The target was a glyoxalase from Actinomycetes: MTTLYVLDIPEFDDLVRVARDTGYGIRSAGDYVEVTADGPLVLARDAVGARPAIWFAALTGGYSGRLVHLDEDELCLDEG

The starting nanobody, numbered sequentially along its chain: QVQLQESGGGLVQAGGSLRLSCAASGTIFRITNTGWYRQAPGKEREFVATILENGATYYADSVKGRFTISRDNAKNTVYLQMNSLKPEDTAVYYCAVAAGRYGAPGYYYSYWGQGTQVTVSS

Here is the predicted structure of the unmutated complex.
């Protein structure tokens, strides 16, 4: 299971929405939204529509799994 | 365990400058990014700036051109140089880092400082 912990601030709302629409598990946990995948967790920047500053800040909440990459196009975590 | 300590806050007149520091201590293993966030009374916490492991930097539009994030890897310290300060910059400033821990490969945890108050007077 792969988990991304997204800081619950307005700047990340579109990321959470896209994660939910993709079918990942979504759970609020205090100051964070937990995004969970059974397997790889992949988000496309163009789907999220995030400006670069917000996109590259997305990992600040932490994660469980292996960061495969975060670039201008895609965030990819897997189980390692 | 990672502990973060912010410092450098205080009271300053509009147009002035402050430099915040975020010093990390403890058993640190690979930091993926460090960011600054701020929260004014009655408002939600908002993004200010981030610096990635590879050194790339990004800023909120409201601070771009006035604030500079930088890092000293030898000291495990990240700085936020704040110039041309405005009353609207008044907030508690928090640093946050996503970092791995020894003994838990593949896991990256978020660590936050307790915050430092910045007050900008007219």
């Amino acid at each position: 299971m792969t988990t991304l912990y997204v800081l619950d601030i307005p700047e990340f709302d579109d990321l959470v929405r896209v994660a939910r629409d993709t079918g990942y598990g979504i759970r609020s946990a205090g100051d964070y939204v937990e995004v969970t995948a059974d397997g790889p967790l992949v988000l496309a920047r163009d789907a999220v529509g995030a400006r670069p500053a917000i996109w590259f800040a997305a990992l600040t909440g932490g994660y469980s799994g292996r960061l495969v990459h975060l670039d201008e196009d895609e965030l990819c975590l897997d189980e390692g | 365990q990672v502990q973060l300590q912010e410092s450098g806050g205080g009271l300053v007149q509009a147009g002035g400058s402050l430099r915040l520091s975020c010093a990390a201590s403890g058993t640190i293993f690979r930091i993926t990014n460090t960011g600054w966030y701020r929260q004014a009374p009655g408002k939600e916490r908002e993004f200010v700036a981030t610096i990635l492991e590879n050194g790339a930097t990004y800023y909120a539009d409201s601070v771009k051109g006035r604030f500079t994030i930088s890092r000293d890897n030898a000291k495990n310290t990240v700085y936020l140089q704040m110039n041309s300060l405005k009353p609207e910059d008044t907030a508690v400033y928090y640093c946050a880092v996503a970092a791995g821990r020894y003994g838990a490969p593949g896991y990256y945890y978020s660590y936050w400082g307790q915050g430092t108050q910045v007050t900008v007077s007219s």

Every structure and effect on binding below came from a prediction model and is presumably a reasonable guess, not a measurement.

## Round 1: positions 33 and 107

Against the target, arginine in place of the binder's Asn33, together with threonine in place of Tyr107, made for a much worse predicted binder. Asn33, in CDR1, had hydrogen-bonded to the target's Thr60, and Tyr107, in CDR3, had rested against its Ser64. The variant could not be placed confidently, and neither mutation could be singled out.

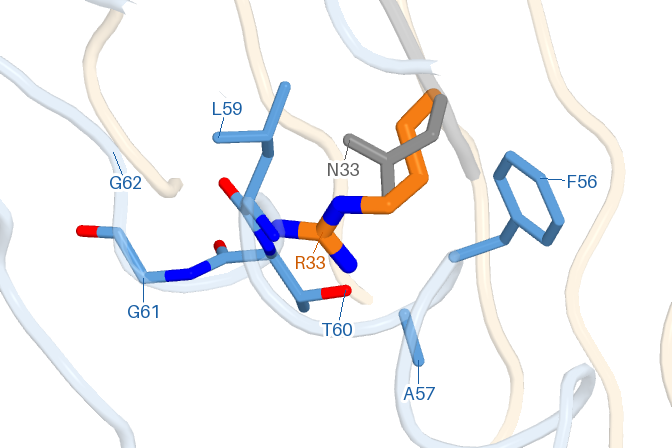
Arginine (orange) in place of Asn33 (gray), overlaid on the earlier pose near the target's Leu59 and Thr60 (blue). Throughout, dashed lines are the polar contacts of just the one model drawn; the text follows the consensus of the predictions, so the two can differ.

## Round 2: position 58

When leucine was introduced in place of the binder's Tyr58, predicted binding declined sharply. This CDR2 tyrosine had lain against Pro52, Ala53 and Phe56 on a target helix. With leucine, no reliable complex emerged, suggesting that this nonpolar patch needed a broad, flat ring.

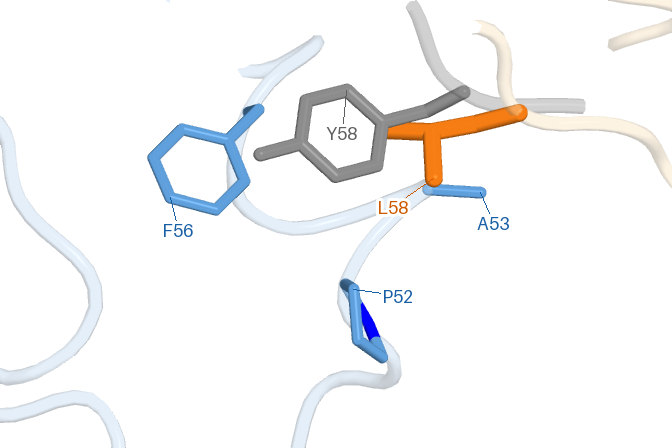
Leucine in place of Tyr58, with the target's Pro52, Ala53 and Phe56.

## Round 3: position 110

With alanine in place of the binder's Ser110, computed binding persisted essentially unchanged. The CDR3 serine had hydrogen-bonded to the target's Tyr32 and Thr60 backbone and touched Gly61. Alanine, lacking a hydroxyl, simply packed against Tyr32 and Gly61, so those bonds appeared dispensable. The binder's Asn33 also lost its bond to Thr60, and Tyr58 its contact with Pro52. Serine was retained.

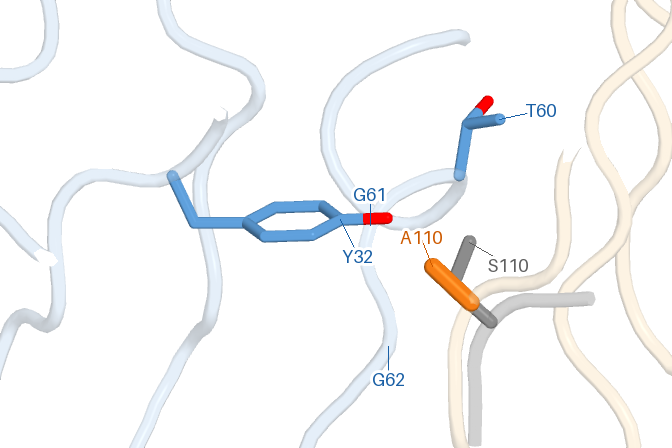
Alanine in place of Ser110, with the target's Tyr32, Thr60 and Gly61.

## Round 4: position 98

Per the model, valine in place of the binder's Ala98 probably enhanced recognition of the target greatly. Alanine, in CDR3, had touched the target's Thr60; valine reached Gly62 as well, and the framework's Trp112 also settled against Thr60. Closer nonpolar packing apparently outweighed the loss of hydrogen bonds from the binder's Asn33 to Thr60 and Ser110 to Tyr32. This became the running best.

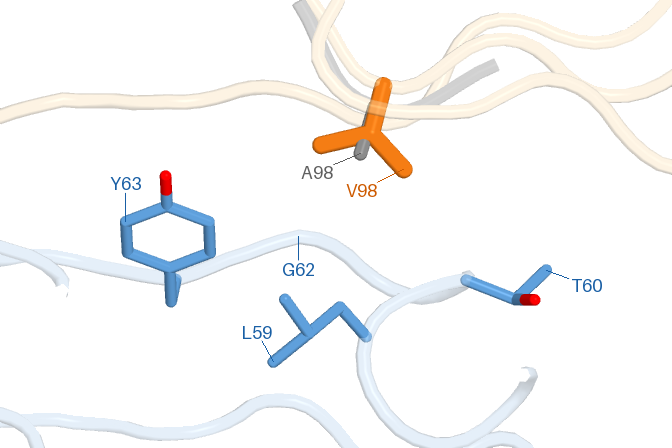
Valine in place of Ala98, with the target's Thr60, Gly62 and Tyr63.

## Round 5: position 110

Glycine in place of the binder's Ser110 made for a far worse predicted binder than the running best. Serine had still bonded to the target's Thr60 backbone and touched Gly61, whereas the variant had no dependable pose. Since alanine had been tolerated earlier, the likelier cause was an empty space or a looser loop rather than the missing hydroxyl.

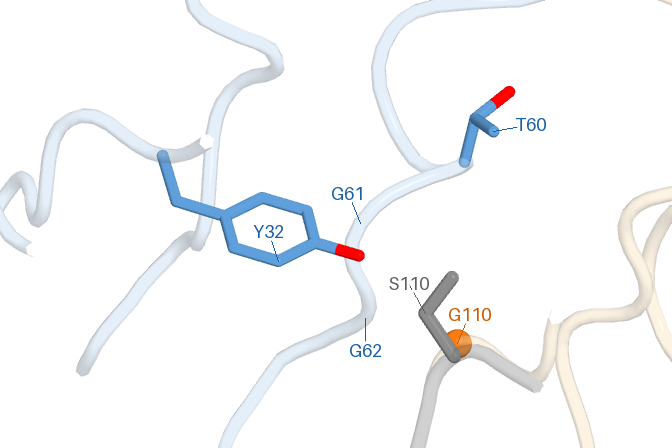
Glycine in place of Ser110, with the target's Tyr32, Thr60 and Gly61.

## Round 6: position 32

When phenylalanine was introduced in place of the binder's Thr32, modelled binding declined. The CDR1 threonine had only grazed the target's Tyr63, while the ring packed against Leu70. Distant contacts shifted too: the binder's Arg45 gained a salt bridge to the target's Asp31, but Tyr37 lost the target's Ile9, and Phe47 traded its backbone hydrogen bond to the target's Glu11 for packing. Reaching Leu70 may have pulled the nanobody into a poorer fit.

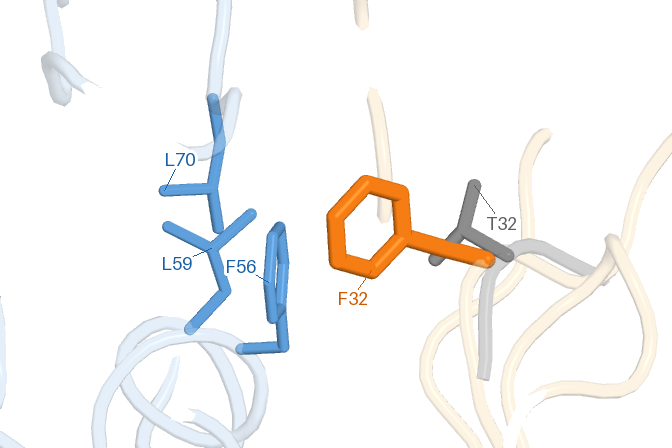
Phenylalanine in place of Thr32, with the old binder overlaid on the new pose, near the target's Phe56, Leu59 and Leu70.

## Round 7: position 110

With glutamine in place of the binder's Ser110, predicted binding deteriorated steeply relative to the running best. Glutamine kept serine's contacts with the target's Thr60 and Gly61 and added packing and a hydrogen bond with Tyr32. However, the binder's Tyr37, Phe47 and Thr50 lost the target's Ile9, Ile54 and Ala57, respectively. The longer side chain may have propped the surfaces apart, gaining locally at the framework's expense.

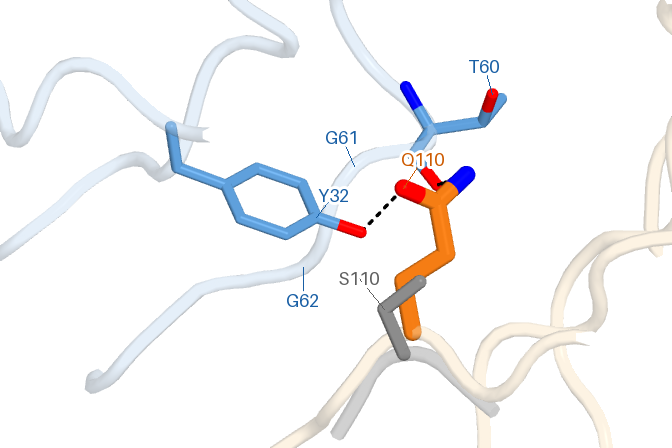
Glutamine in place of Ser110, with the target's Tyr32, Thr60 and Gly61.

## Round 8: positions 58 and 108

Per the model, arginine in place of the binder's Tyr58, with aspartate in place of Tyr108, probably impaired recognition severely. Tyr58 had covered the target's Pro52, Ala53 and Phe56, while Tyr108, in CDR3, had packed against its Tyr63 and paired with it backbone to backbone. Both rings gave way to charges and no trustworthy pose remained, leaving each mutation's share unclear.

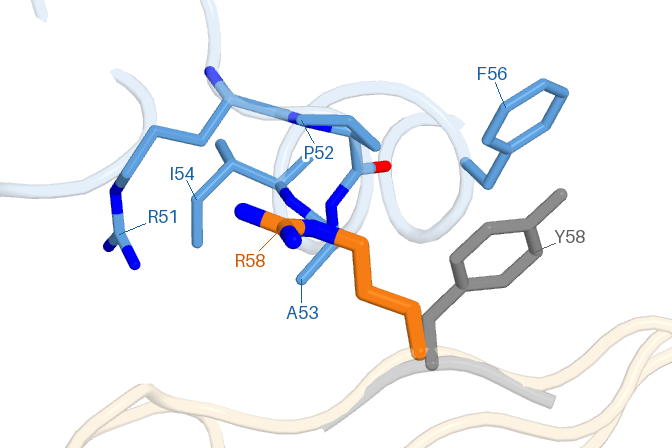
Arginine in place of Tyr58, overlaid on the earlier pose near the target's Arg51, Pro52 and Phe56.

## Round 9: position 58

Against the target, arginine alone in place of the binder's Tyr58 made for a much worse predicted binder. Again the complex was uncertain, so this mutation could account for the previous round without any effect of aspartate. A flexible, charged side chain was presumably a poor cover for the target's nonpolar Pro52, Ala53 and Phe56.

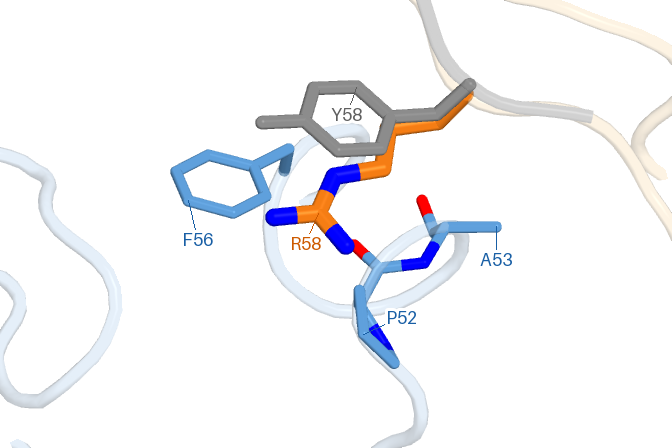
Arginine in place of Tyr58, overlaid on the earlier pose near the target's Pro52, Ala53 and Phe56.

## Round 10: position 110

When phenylalanine entered the running best in place of Ser110, computed binding fell sharply. Serine had fitted against the target's Thr60 backbone and Gly61, but the model could not settle on a pose with the ring. As with glutamine, there was probably too little room.

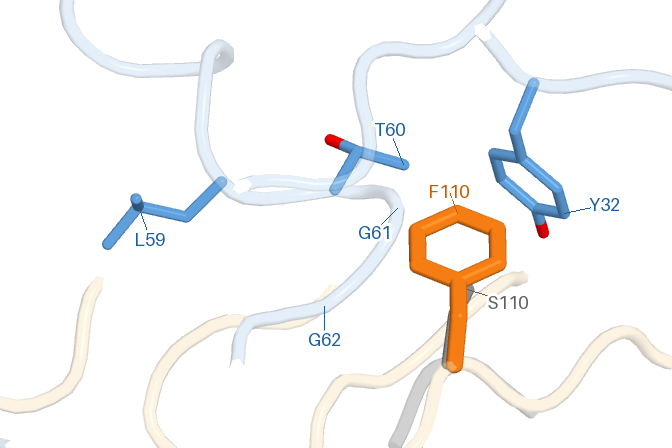
Phenylalanine in place of Ser110, overlaid on the earlier pose near the target's Tyr32, Thr60 and Gly61.

## Round 11: positions 59 and 106

With arginine in place of the binder's Tyr59 and leucine in place of Gly106, predicted binding improved. Position 59, in CDR2, only brushed the target's Ala53 before and after. In CDR3, leucine preserved glycine's backbone hydrogen bond to the target's Gly65 and added packing against Gly65 and Arg66. That packing offered a plausible explanation, but neither mutation was tested alone. Both entered the running best.

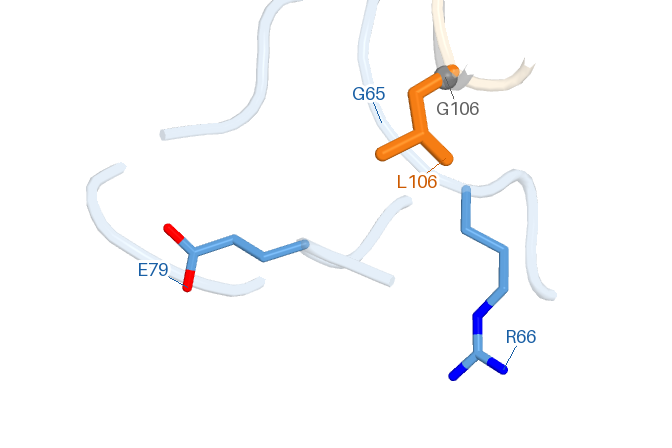
Leucine in place of Gly106, with the target's Gly65, Arg66 and Glu79.

## Round 12: position 33

Per the model, arginine in place of the binder's Asn33, this time unaccompanied, probably impaired recognition severely. Asparagine by now made only glancing contact with the target's Leu59 and Thr60, so there was little to lose. The absence of a credible pose suggested instead that a long, charged side chain fitted badly here, perhaps in round 1 too.

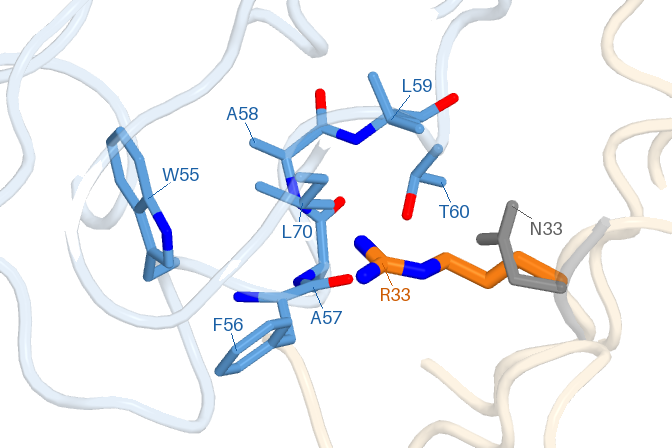
Arginine in place of Asn33, overlaid on the earlier pose near the target's Phe56, Leu59 and Thr60.

## Round 13: position 58

Threonine in place of the binder's Tyr58 made for a far worse predicted binder. It still touched the target's Ala53 and Phe56 but missed Pro52. Elsewhere, the binder's Phe47 lost its backbone bond to Glu11, while Val98 gained the target's Tyr63. Losing Pro52 had cost little in round 3, so, given leucine and arginine, the ring's overall coverage probably mattered more.

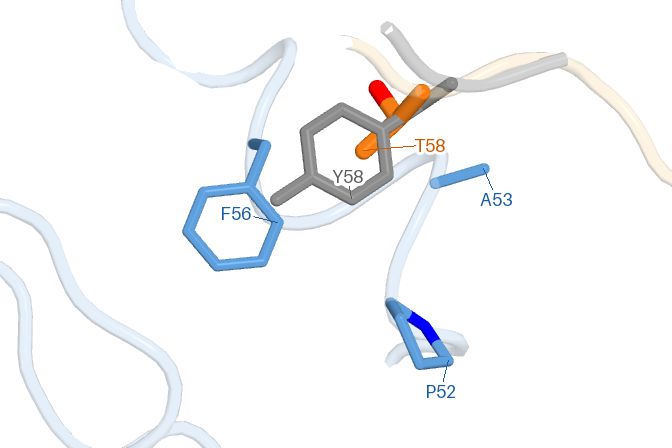
Threonine in place of Tyr58, with the target's Pro52, Ala53 and Phe56.

## Round 14: positions 52 and 110

When valine in place of Leu52 and isoleucine in place of Ser110 were introduced into the running best, modelled binding dropped steeply. Leu52, in CDR2, had leaned on the target's Phe56, and Ser110 on its Thr60 and Gly61. The variant's placement was unreliable. Crowding at position 110 would fit earlier rounds, but the shorter valine might also have contributed.

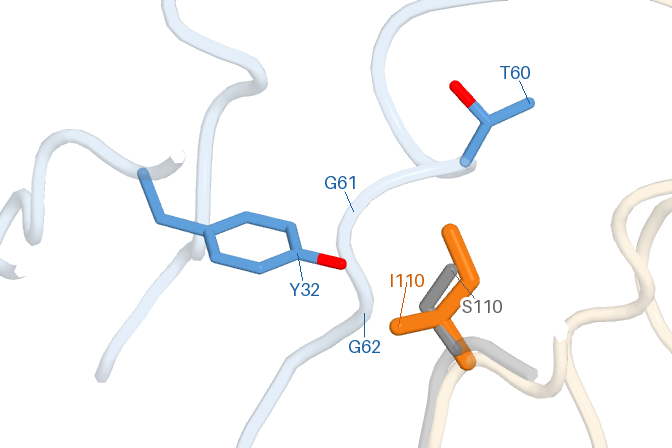
Isoleucine in place of Ser110, with the target's Tyr32, Thr60 and Gly61.

## Round 15: position 106

With phenylalanine in place of the binder's Leu106, predicted binding stayed about level. The ring kept the backbone bond to the target's Gly65 and the packing against Gly65 and Arg66, and also reached Gly80. That extra touch, at the end of the target chain, apparently added little. Leucine stayed.

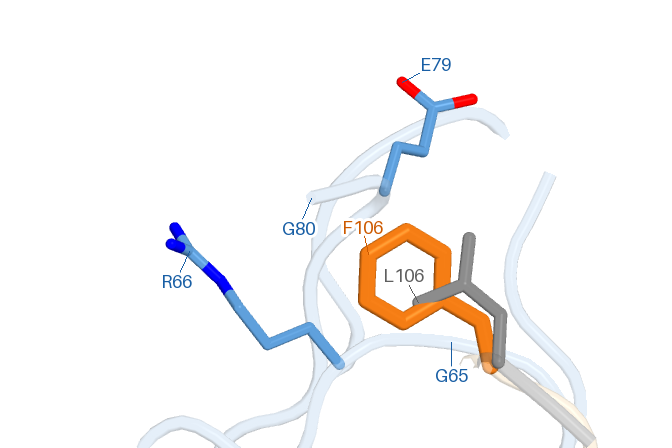
Phenylalanine in place of Leu106, with the target's Gly65, Arg66 and Gly80.

## Round 16: position 33

Per the model, leucine in place of the binder's Asn33 probably enhanced recognition. Where asparagine had merely skimmed the target's Leu59 and Thr60, leucine packed against both, and the binder's Val98 gained contact with the target's Tyr63. A medium-sized nonpolar side chain seemed to suit this spot better than polar asparagine or charged arginine. The mutation was kept.

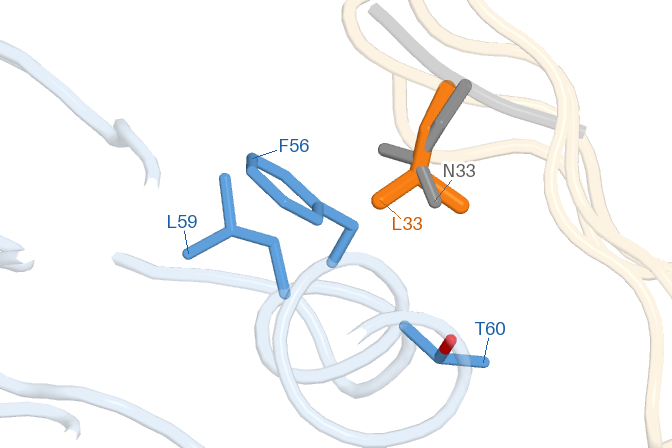
Leucine in place of Asn33, with the target's Phe56, Leu59 and Thr60.

## What this target wanted

The best design overall carried Leu33, Arg59, Val98 and Leu106, and was predicted to bind far better than the start: QVQLQESGGGLVQAGGSLRLSCAASGTIFRITLTGWYRQAPGKEREFVATILENGATYRADSVKGRFTISRDNAKNTVYLQMNSLKPEDTAVYYCAVVAGRYGAPLYYYSYWGQGTQVTVSS

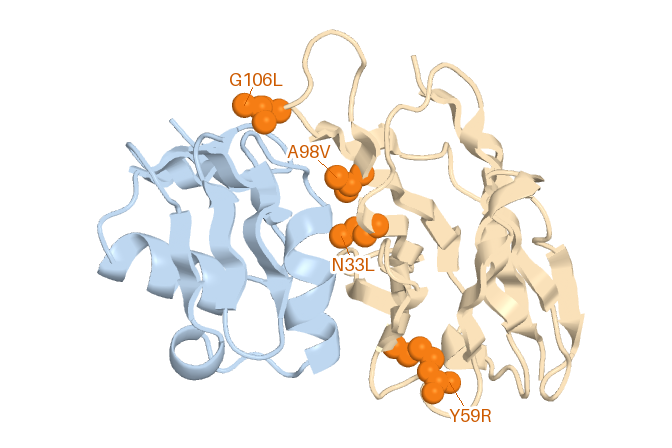
The final complex, with the target pale blue, the binder pale orange and side chains differing from the start as orange spheres.

The predictions favored nonpolar packing around the target's Thr60, with valine at binder position 98 and leucine at 33. They favored keeping tyrosine at 58 over the target's Pro52, Ala53 and Phe56, and a small residue, serine or alanine, at 110. Leucine and phenylalanine served about equally at 106, where CDR3 paired with the target's backbone, as it did at Tyr108.

The framework also carried the modelled interface, although it was never mutated. The binder's Tyr37, Phe47 and Trp112 covered the target's Leu7, Ile9 and helical face, while Asp61 formed a salt bridge with the target's Arg51.

The predictions disfavored arginine at binder position 33, phenylalanine at 32, every tested replacement of Tyr58, and either glycine or bulk at 110. They also argued against new local contacts that came at the cost of packing elsewhere.